Biochemist: Which surface of the target does the antibody cover?

Structural biologist: A patch of strands and loops, mixing charged and hydrophobic side chains, on the biotin carboxyl carrier protein of bacterial acetyl-CoA carboxylase. All structures and binding effects here are inferred by computation, not observed.

Biochemist: The target sequence is: MGNLVSPLAGNVWKINVSVGDVVEMDDEVIILEALKMETPIYASDAGTVVKIAVKEGESVSEDQVLVVIE

The starting Fv is: VH: QVQLQQSRAELARPGASVKMSCKASGYDFTNAEIQWVKQRPGQALEWIGYIYFYDGATKNNQKFKDKATLTADKSSSTAYMQLSSLTSDDSAVYYCARKEVGSEYWGQGTTLTVSS VL: DIVLTQSPAILSVTPGDSVSLSCRASQSVNTSLHWYQQRSHESPRLLITYANILASGIPSRFSGNGSGTDFTLNINSVETEDFGMYFCQQTKKGPGTFGGGTKLEIK

I'll number each chain sequentially, with HC and LC marking the antibody's heavy and light chains; unmarked residues are the target's. What does LC Asn30Thr/Ser32Asp do in CDR-L1?

Structural biologist: Computed binding stays about level, so the start remains the incumbent. LC positions 30 to 32 lose their hydrogen bonds to Asn16, and the aspartate sits near the like-charged Glu28. A new bond from LC Thr91 to Glu28 may compensate.

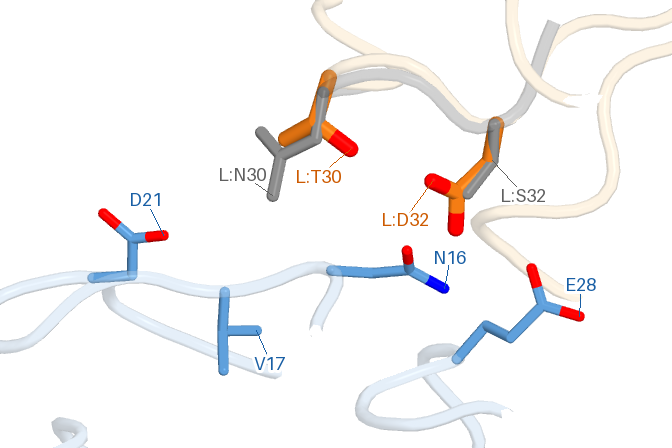
LC Asn30Thr/Ser32Asp near Asn16 and Glu28, with old side chains gray, new ones orange and target residues blue. The close-ups each come from a single predicted structure, whose polar contacts are dashed; a bond that most other predictions lack is treated as absent in the text.

Biochemist: What about LC Asn30Asp/Tyr50Ile/Lys93Ala, one swap in each light-chain loop?

Structural biologist: The predicted effect is strongly negative, and no reliable pose emerges. In the incumbent, LC Tyr50 lies against Trp13, Lys14 and Ile31 and hydrogen-bonds to Glu28, while LC Lys93 pairs with Glu24 and Asp27. Isoleucine and alanine cannot supply those polar links, though the blame can't be divided.

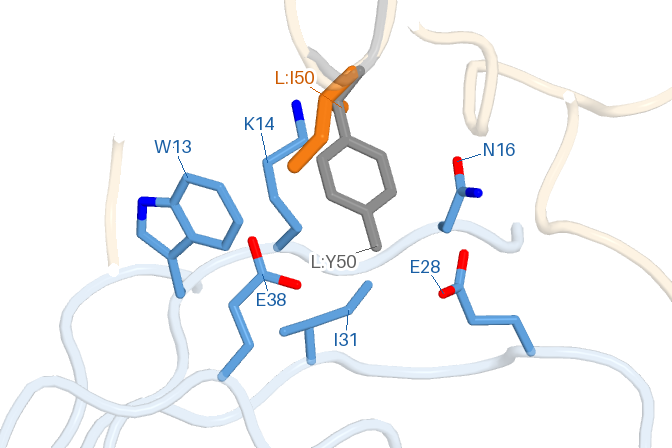
LC Tyr50Ile overlaid on the earlier pose, near Trp13, Lys14, Glu28 and Ile31.

Biochemist: And HC Asn31Tyr/Glu33Met/Tyr52Thr, in CDR-H1 and CDR-H2?

Structural biologist: Computed binding goes up, making this the incumbent. The asparagine only grazed Leu35 and Met37, whereas tyrosine rests on Leu35. Methionine reaches Pro40, where glutamate had no stable partner. HC position 52 makes no lasting contact either way. Covering hydrophobic side chains plausibly explains the gain.

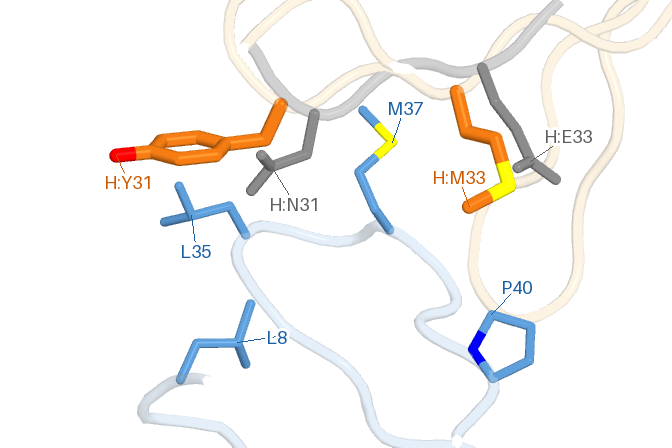
HC Asn31Tyr/Glu33Met beside Leu35, Met37 and Pro40.

Biochemist: How does HC Asp55Asn/Val101Ile with LC Thr31Asp fare?

Structural biologist: Predicted binding is essentially unchanged, so the incumbent stays. In CDR-H3, isoleucine keeps valine's packing on Trp13, Glu33 and Glu38 and its backbone bond to Lys36. LC Asp31 trades hydrogen bonds with Asn16 for a salt bridge to Lys14, perhaps an even exchange. HC position 55, in CDR-H2, has no steady partner.

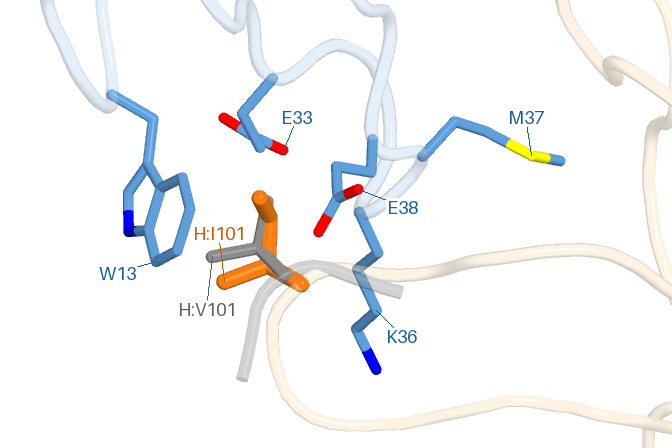
HC Val101Ile among Trp13, Glu33, Lys36 and Glu38.

Biochemist: Suppose HC Val101Ile comes with LC Ile53Thr/Lys93Leu?

Structural biologist: That is expected to hurt. HC Ile101 retains its contacts and adds some, so I suspect the light chain. In CDR-L2, threonine exchanges packing on Trp13 for a hydrogen bond to Lys14. Leucine cannot keep the salt bridge to Asp27, and neighboring LC Lys92 loses its bonds to the Asn16 and Glu28 backbones.

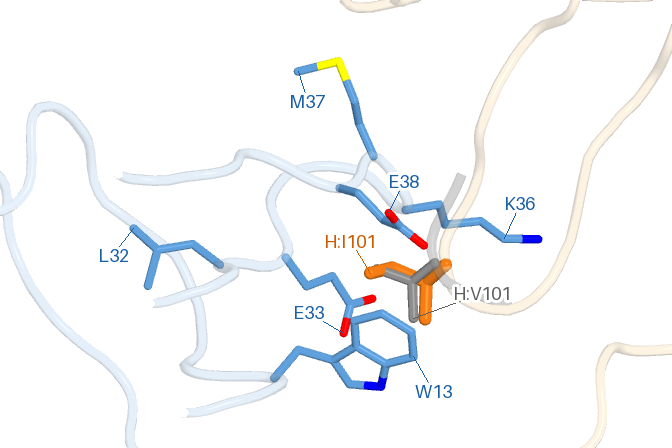
HC Val101Ile with Trp13, Glu33, Lys36, Met37 and Glu38.

Biochemist: What happens with HC Gly102Asn and LC Ser32Lys?

Structural biologist: Computed binding drops sharply, leaving no trustworthy pose. The CDR-H3 glycine only brushed Glu38, while the serine bonded to both Asn16 and Glu28. Either larger side chain might crowd the interface.

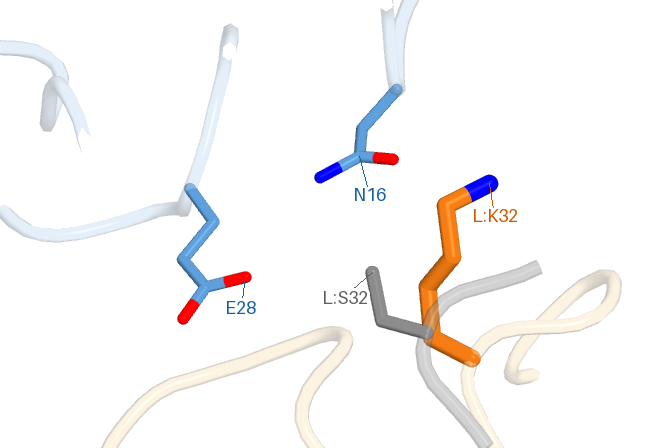
LC Ser32Lys near Asn16 and Glu28.

Biochemist: And HC Lys99Arg with LC Asn30Ser/Ser32Arg?

Structural biologist: The predicted effect is heavily negative. HC Arg99 touches Glu38 as lysine did. LC Arg32 forms a salt bridge with Glu28, but LC Tyr50 loses hold of that glutamate, and LC positions 30 to 32 give up hydrogen bonds to Asn16. One attractive charge pair seems to displace a network.

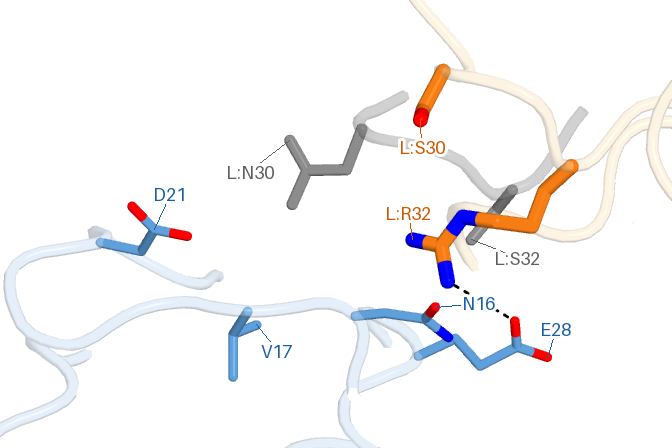
LC Asn30Ser/Ser32Arg around Asn16 and Glu28.

Biochemist: How about HC Glu100Lys with LC Thr31Ser/Tyr50His?

Structural biologist: Computed binding goes down. Histidine contacts Trp13 and Lys14 but misses tyrosine's partners Glu28 and Ile31, and serine loses threonine's bonds to Asn16. HC Lys100, in CDR-H3, still touches Lys36, now placing like charges together. Any of these could contribute.

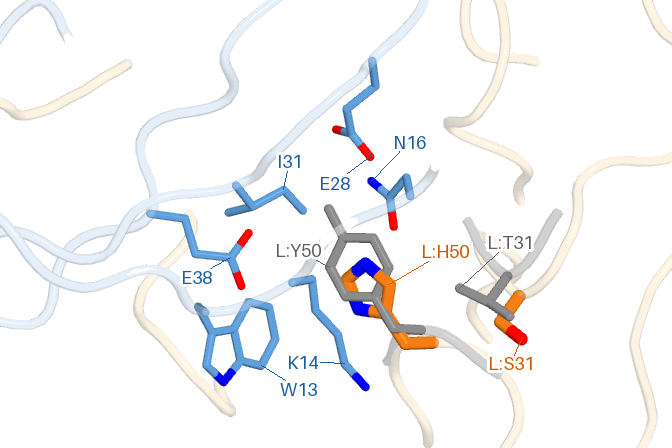
LC Thr31Ser/Tyr50His near Trp13, Lys14, Asn16 and Glu28.

Biochemist: What comes of HC Ala32Met with LC Thr31Ser/Ser32Asn?

Structural biologist: The design is expected to hurt binding. The CDR-H1 methionine meets Met37, which alanine scarcely reached. However, both LC swaps forfeit hydrogen bonds to Asn16, the bond from LC position 32 to Glu28 goes, and LC Tyr50 stops packing against Glu28 and Ile31. Those losses apparently outweigh the gain.

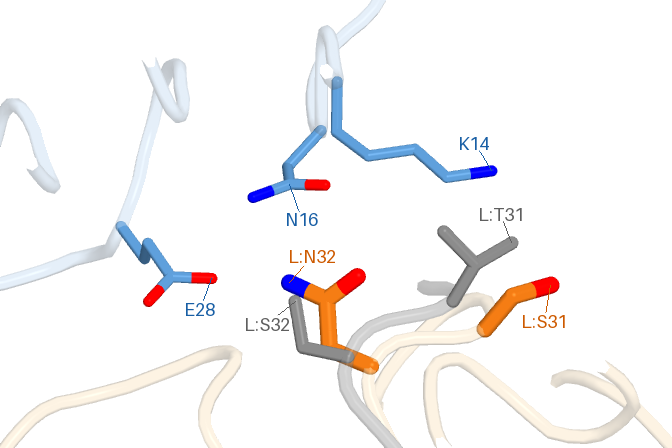
LC Thr31Ser/Ser32Asn beside Lys14, Asn16 and Glu28.

Biochemist: And HC Phe29Val/Val101Ile with LC Thr31Asp?

Structural biologist: The predicted effect is positive, and this becomes the incumbent. HC Ile101 preserves its contacts and LC Asp31 again pairs with Lys14. Those swaps were neutral alongside HC Asp55Asn, so HC Val29 may matter despite having no steady target contact. It might reshape CDR-H1: HC Tyr31 now reaches Met37, and nearby HC Tyr54 covers Pro7 and Leu8.

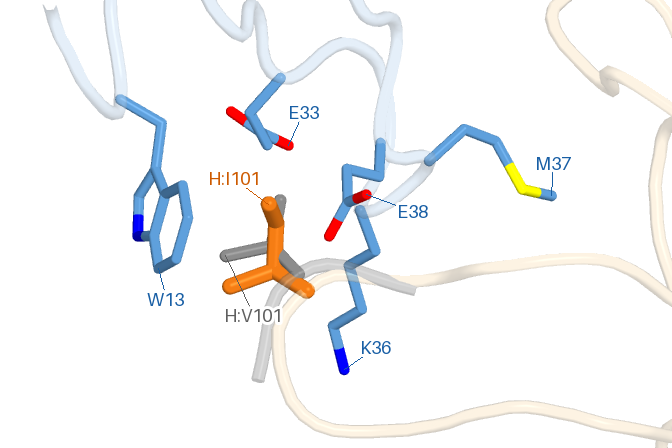
HC Val101Ile against Trp13, Glu33, Lys36 and Glu38.

Biochemist: What does LC Asp31Thr/Tyr50Asn do?

Structural biologist: Computed binding falls a long way. Both new residues hydrogen-bond to Lys14, but the salt bridge is gone, as are tyrosine's contacts with Trp13, Glu28 and Ile31. LC Ser32 and LC Ile53 lose their partners too. Earlier incumbents managed with LC Thr31, so the missing ring is the likelier cause.

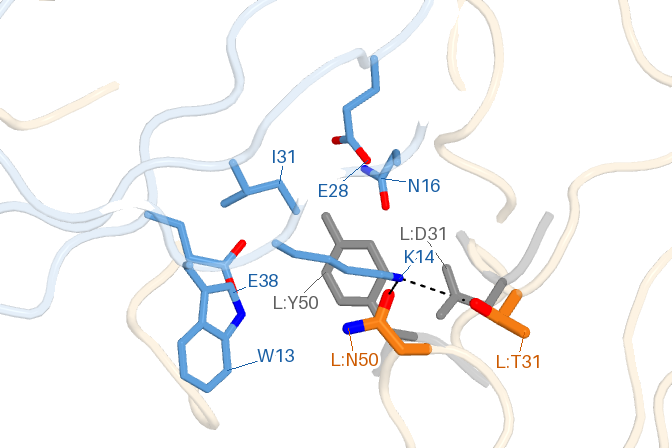
LC Asp31Thr/Tyr50Asn near Trp13, Lys14, Glu28 and Ile31.

Biochemist: What about HC Ile101Pro with LC Ser32Arg/Thr91Asn?

Structural biologist: It is expected to hurt badly. Proline keeps the packing but loses the backbone bond to Lys36, consistent with its lack of an amide hydrogen. The CDR-L3 asparagine still bonds to Glu28. Arginine again pairs with Glu28 while LC Tyr50 loses its bond there, and the bridge to Lys14 breaks.

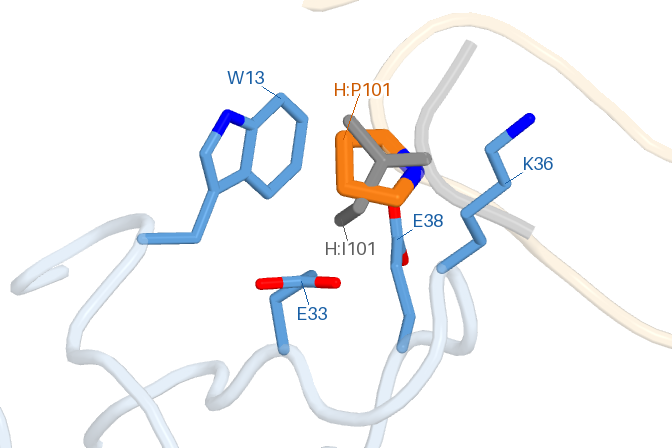
HC Ile101Pro beside Trp13, Glu33, Lys36 and Glu38.

Biochemist: And LC Asp31Leu/Tyr50Val?

Structural biologist: The predicted effect is large and negative. Leucine finds no stable contact in place of the Lys14 salt bridge. Valine touches Trp13 and Lys14 but not Glu28 or Ile31, suggesting that hydrophobicity cannot replace tyrosine's reach and hydroxyl.

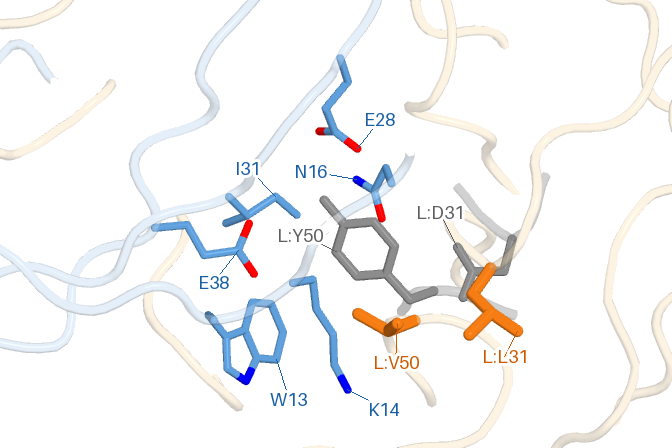
LC Asp31Leu/Tyr50Val around Trp13, Lys14, Glu28 and Ile31.

Biochemist: How does HC Lys99Ser/Ile101Trp with LC Gly94Arg turn out?

Structural biologist: Computed binding goes down steeply. Tryptophan adds packing on Lys36 and Met37, and the CDR-L3 arginine gains a salt bridge to Asp26. Yet serine loses lysine's packing and backbone bond with Glu38, and HC Tyr31 leaves Leu8, Ala34 and Met37. The added bulk may shift the whole binder.

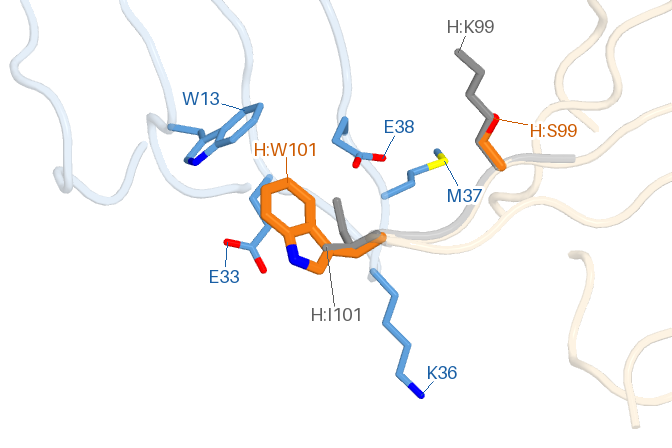
HC Lys99Ser/Ile101Trp near Trp13, Met37 and Glu38, with the old binder overlaid on the new pose.

Biochemist: What of HC Asp55Asn/Glu100Asp?

Structural biologist: This is expected to help, and it takes over as the incumbent. The shorter aspartate keeps a negative charge beside Lys36 and also touches Met37, perhaps fitting more snugly. HC Asn55 still has no steady partner, and LC Gly94 loses a backbone bond to Asp26, so the contacts explain the gain only partly.

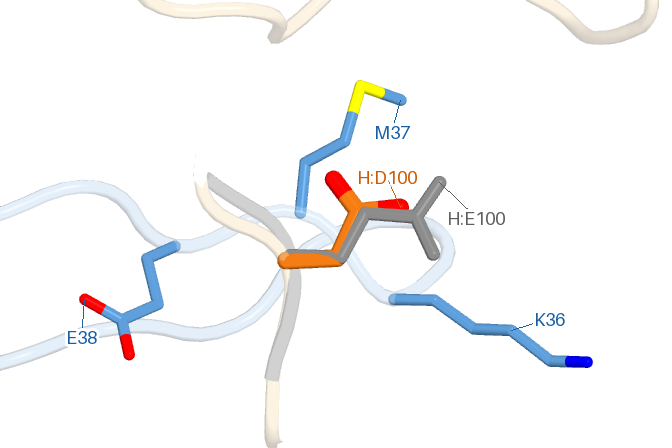
HC Glu100Asp next to Lys36, Met37 and Glu38.

Biochemist: And HC Arg98Thr with LC Asn30His/Asp31Tyr?

Structural biologist: Predicted binding goes down markedly. In CDR-H3, threonine hardly reaches Met37, where arginine rested. The two rings only skim Asn16, sacrificing asparagine's hydrogen bonds to it and aspartate's bridge to Lys14. Both chains seem to lose their grip.

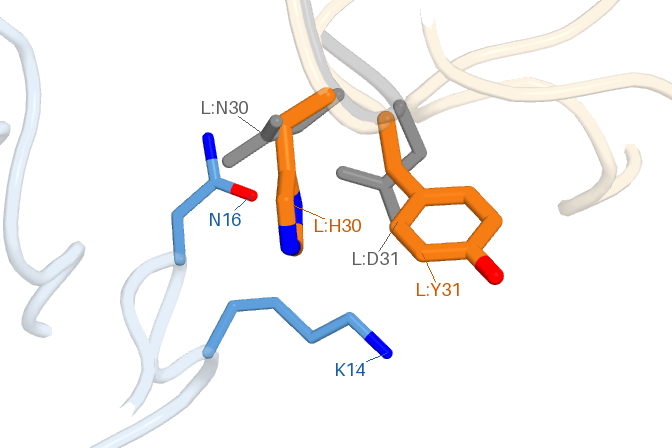
LC Asn30His/Asp31Tyr near Lys14 and Asn16.

Biochemist: What happens with HC Lys59Asp/Asp100Pro and LC Thr91Asp?

Structural biologist: The predicted effect is severely negative, with no dependable pose. In the incumbent, HC Lys59 of CDR-H2 pairs with Asp26 and LC Thr91 bonds to Glu28, so both new aspartates would face acids. Proline might also distort CDR-H3 beside Lys36 and Met37.

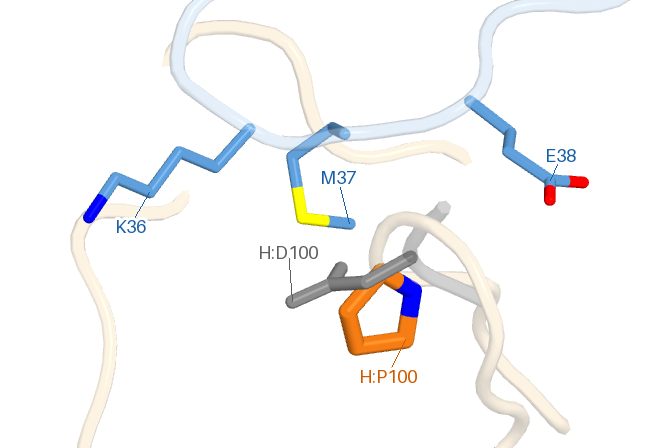
HC Asp100Pro by Lys36, Met37 and Glu38.

Biochemist: So which design is best overall?

Structural biologist: The incumbent carrying HC Phe29Val/Asn31Tyr/Glu33Met/Tyr52Thr/Asp55Asn/Glu100Asp/Val101Ile and LC Thr31Asp. Its computed binding is far above the start's, with a confidently predicted interface.

Its sequence is: VH: QVQLQQSRAELARPGASVKMSCKASGYDVTYAMIQWVKQRPGQALEWIGYITFYNGATKNNQKFKDKATLTADKSSSTAYMQLSSLTSDDSAVYYCARKDIGSEYWGQGTTLTVSS VL: DIVLTQSPAILSVTPGDSVSLSCRASQSVNDSLHWYQQRSHESPRLLITYANILASGIPSRFSGNGSGTDFTLNINSVETEDFGMYFCQQTKKGPGTFGGGTKLEIK

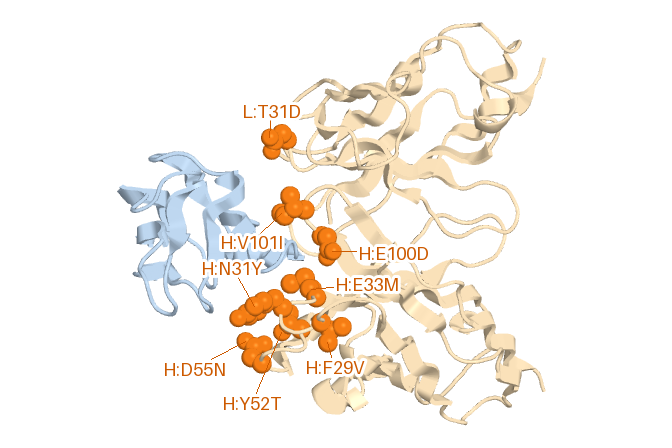
The final complex, with the target pale blue, the binder pale orange and side chains that differ from the start as orange spheres.

Biochemist: What does this target want from a binder?

Structural biologist: The predictions favor hydrophobic cover from the heavy chain: HC Tyr31 over Leu8, Ala34, Leu35 and Met37, HC Met33 on Pro40, and HC Tyr54 on Pro7 and Leu8. CDR-H3 does best with HC Arg98 on Met37, a short acid at HC 100, and isoleucine or valine at HC 101 against Trp13, keeping the backbone bonds to Lys36 and Glu38.

On the light chain, they favor LC Tyr50 spanning Trp13, Lys14, Glu28 and Ile31, with small polar LC Asn30, Ser32 and Thr91 bonding to Asn16 and Glu28. Charges should be complementary: LC Asp31 for Lys14, HC Lys59 for Asp26 and LC Lys93 for Asp27.

Since the swaps come in groups, individual credit is uncertain. Still, the predictions argue against replacing LC Tyr50, long basic side chains at LC 32, proline or tryptophan in these CDR-H3 positions, and trading established hydrogen bonds for a single new salt bridge with Glu28.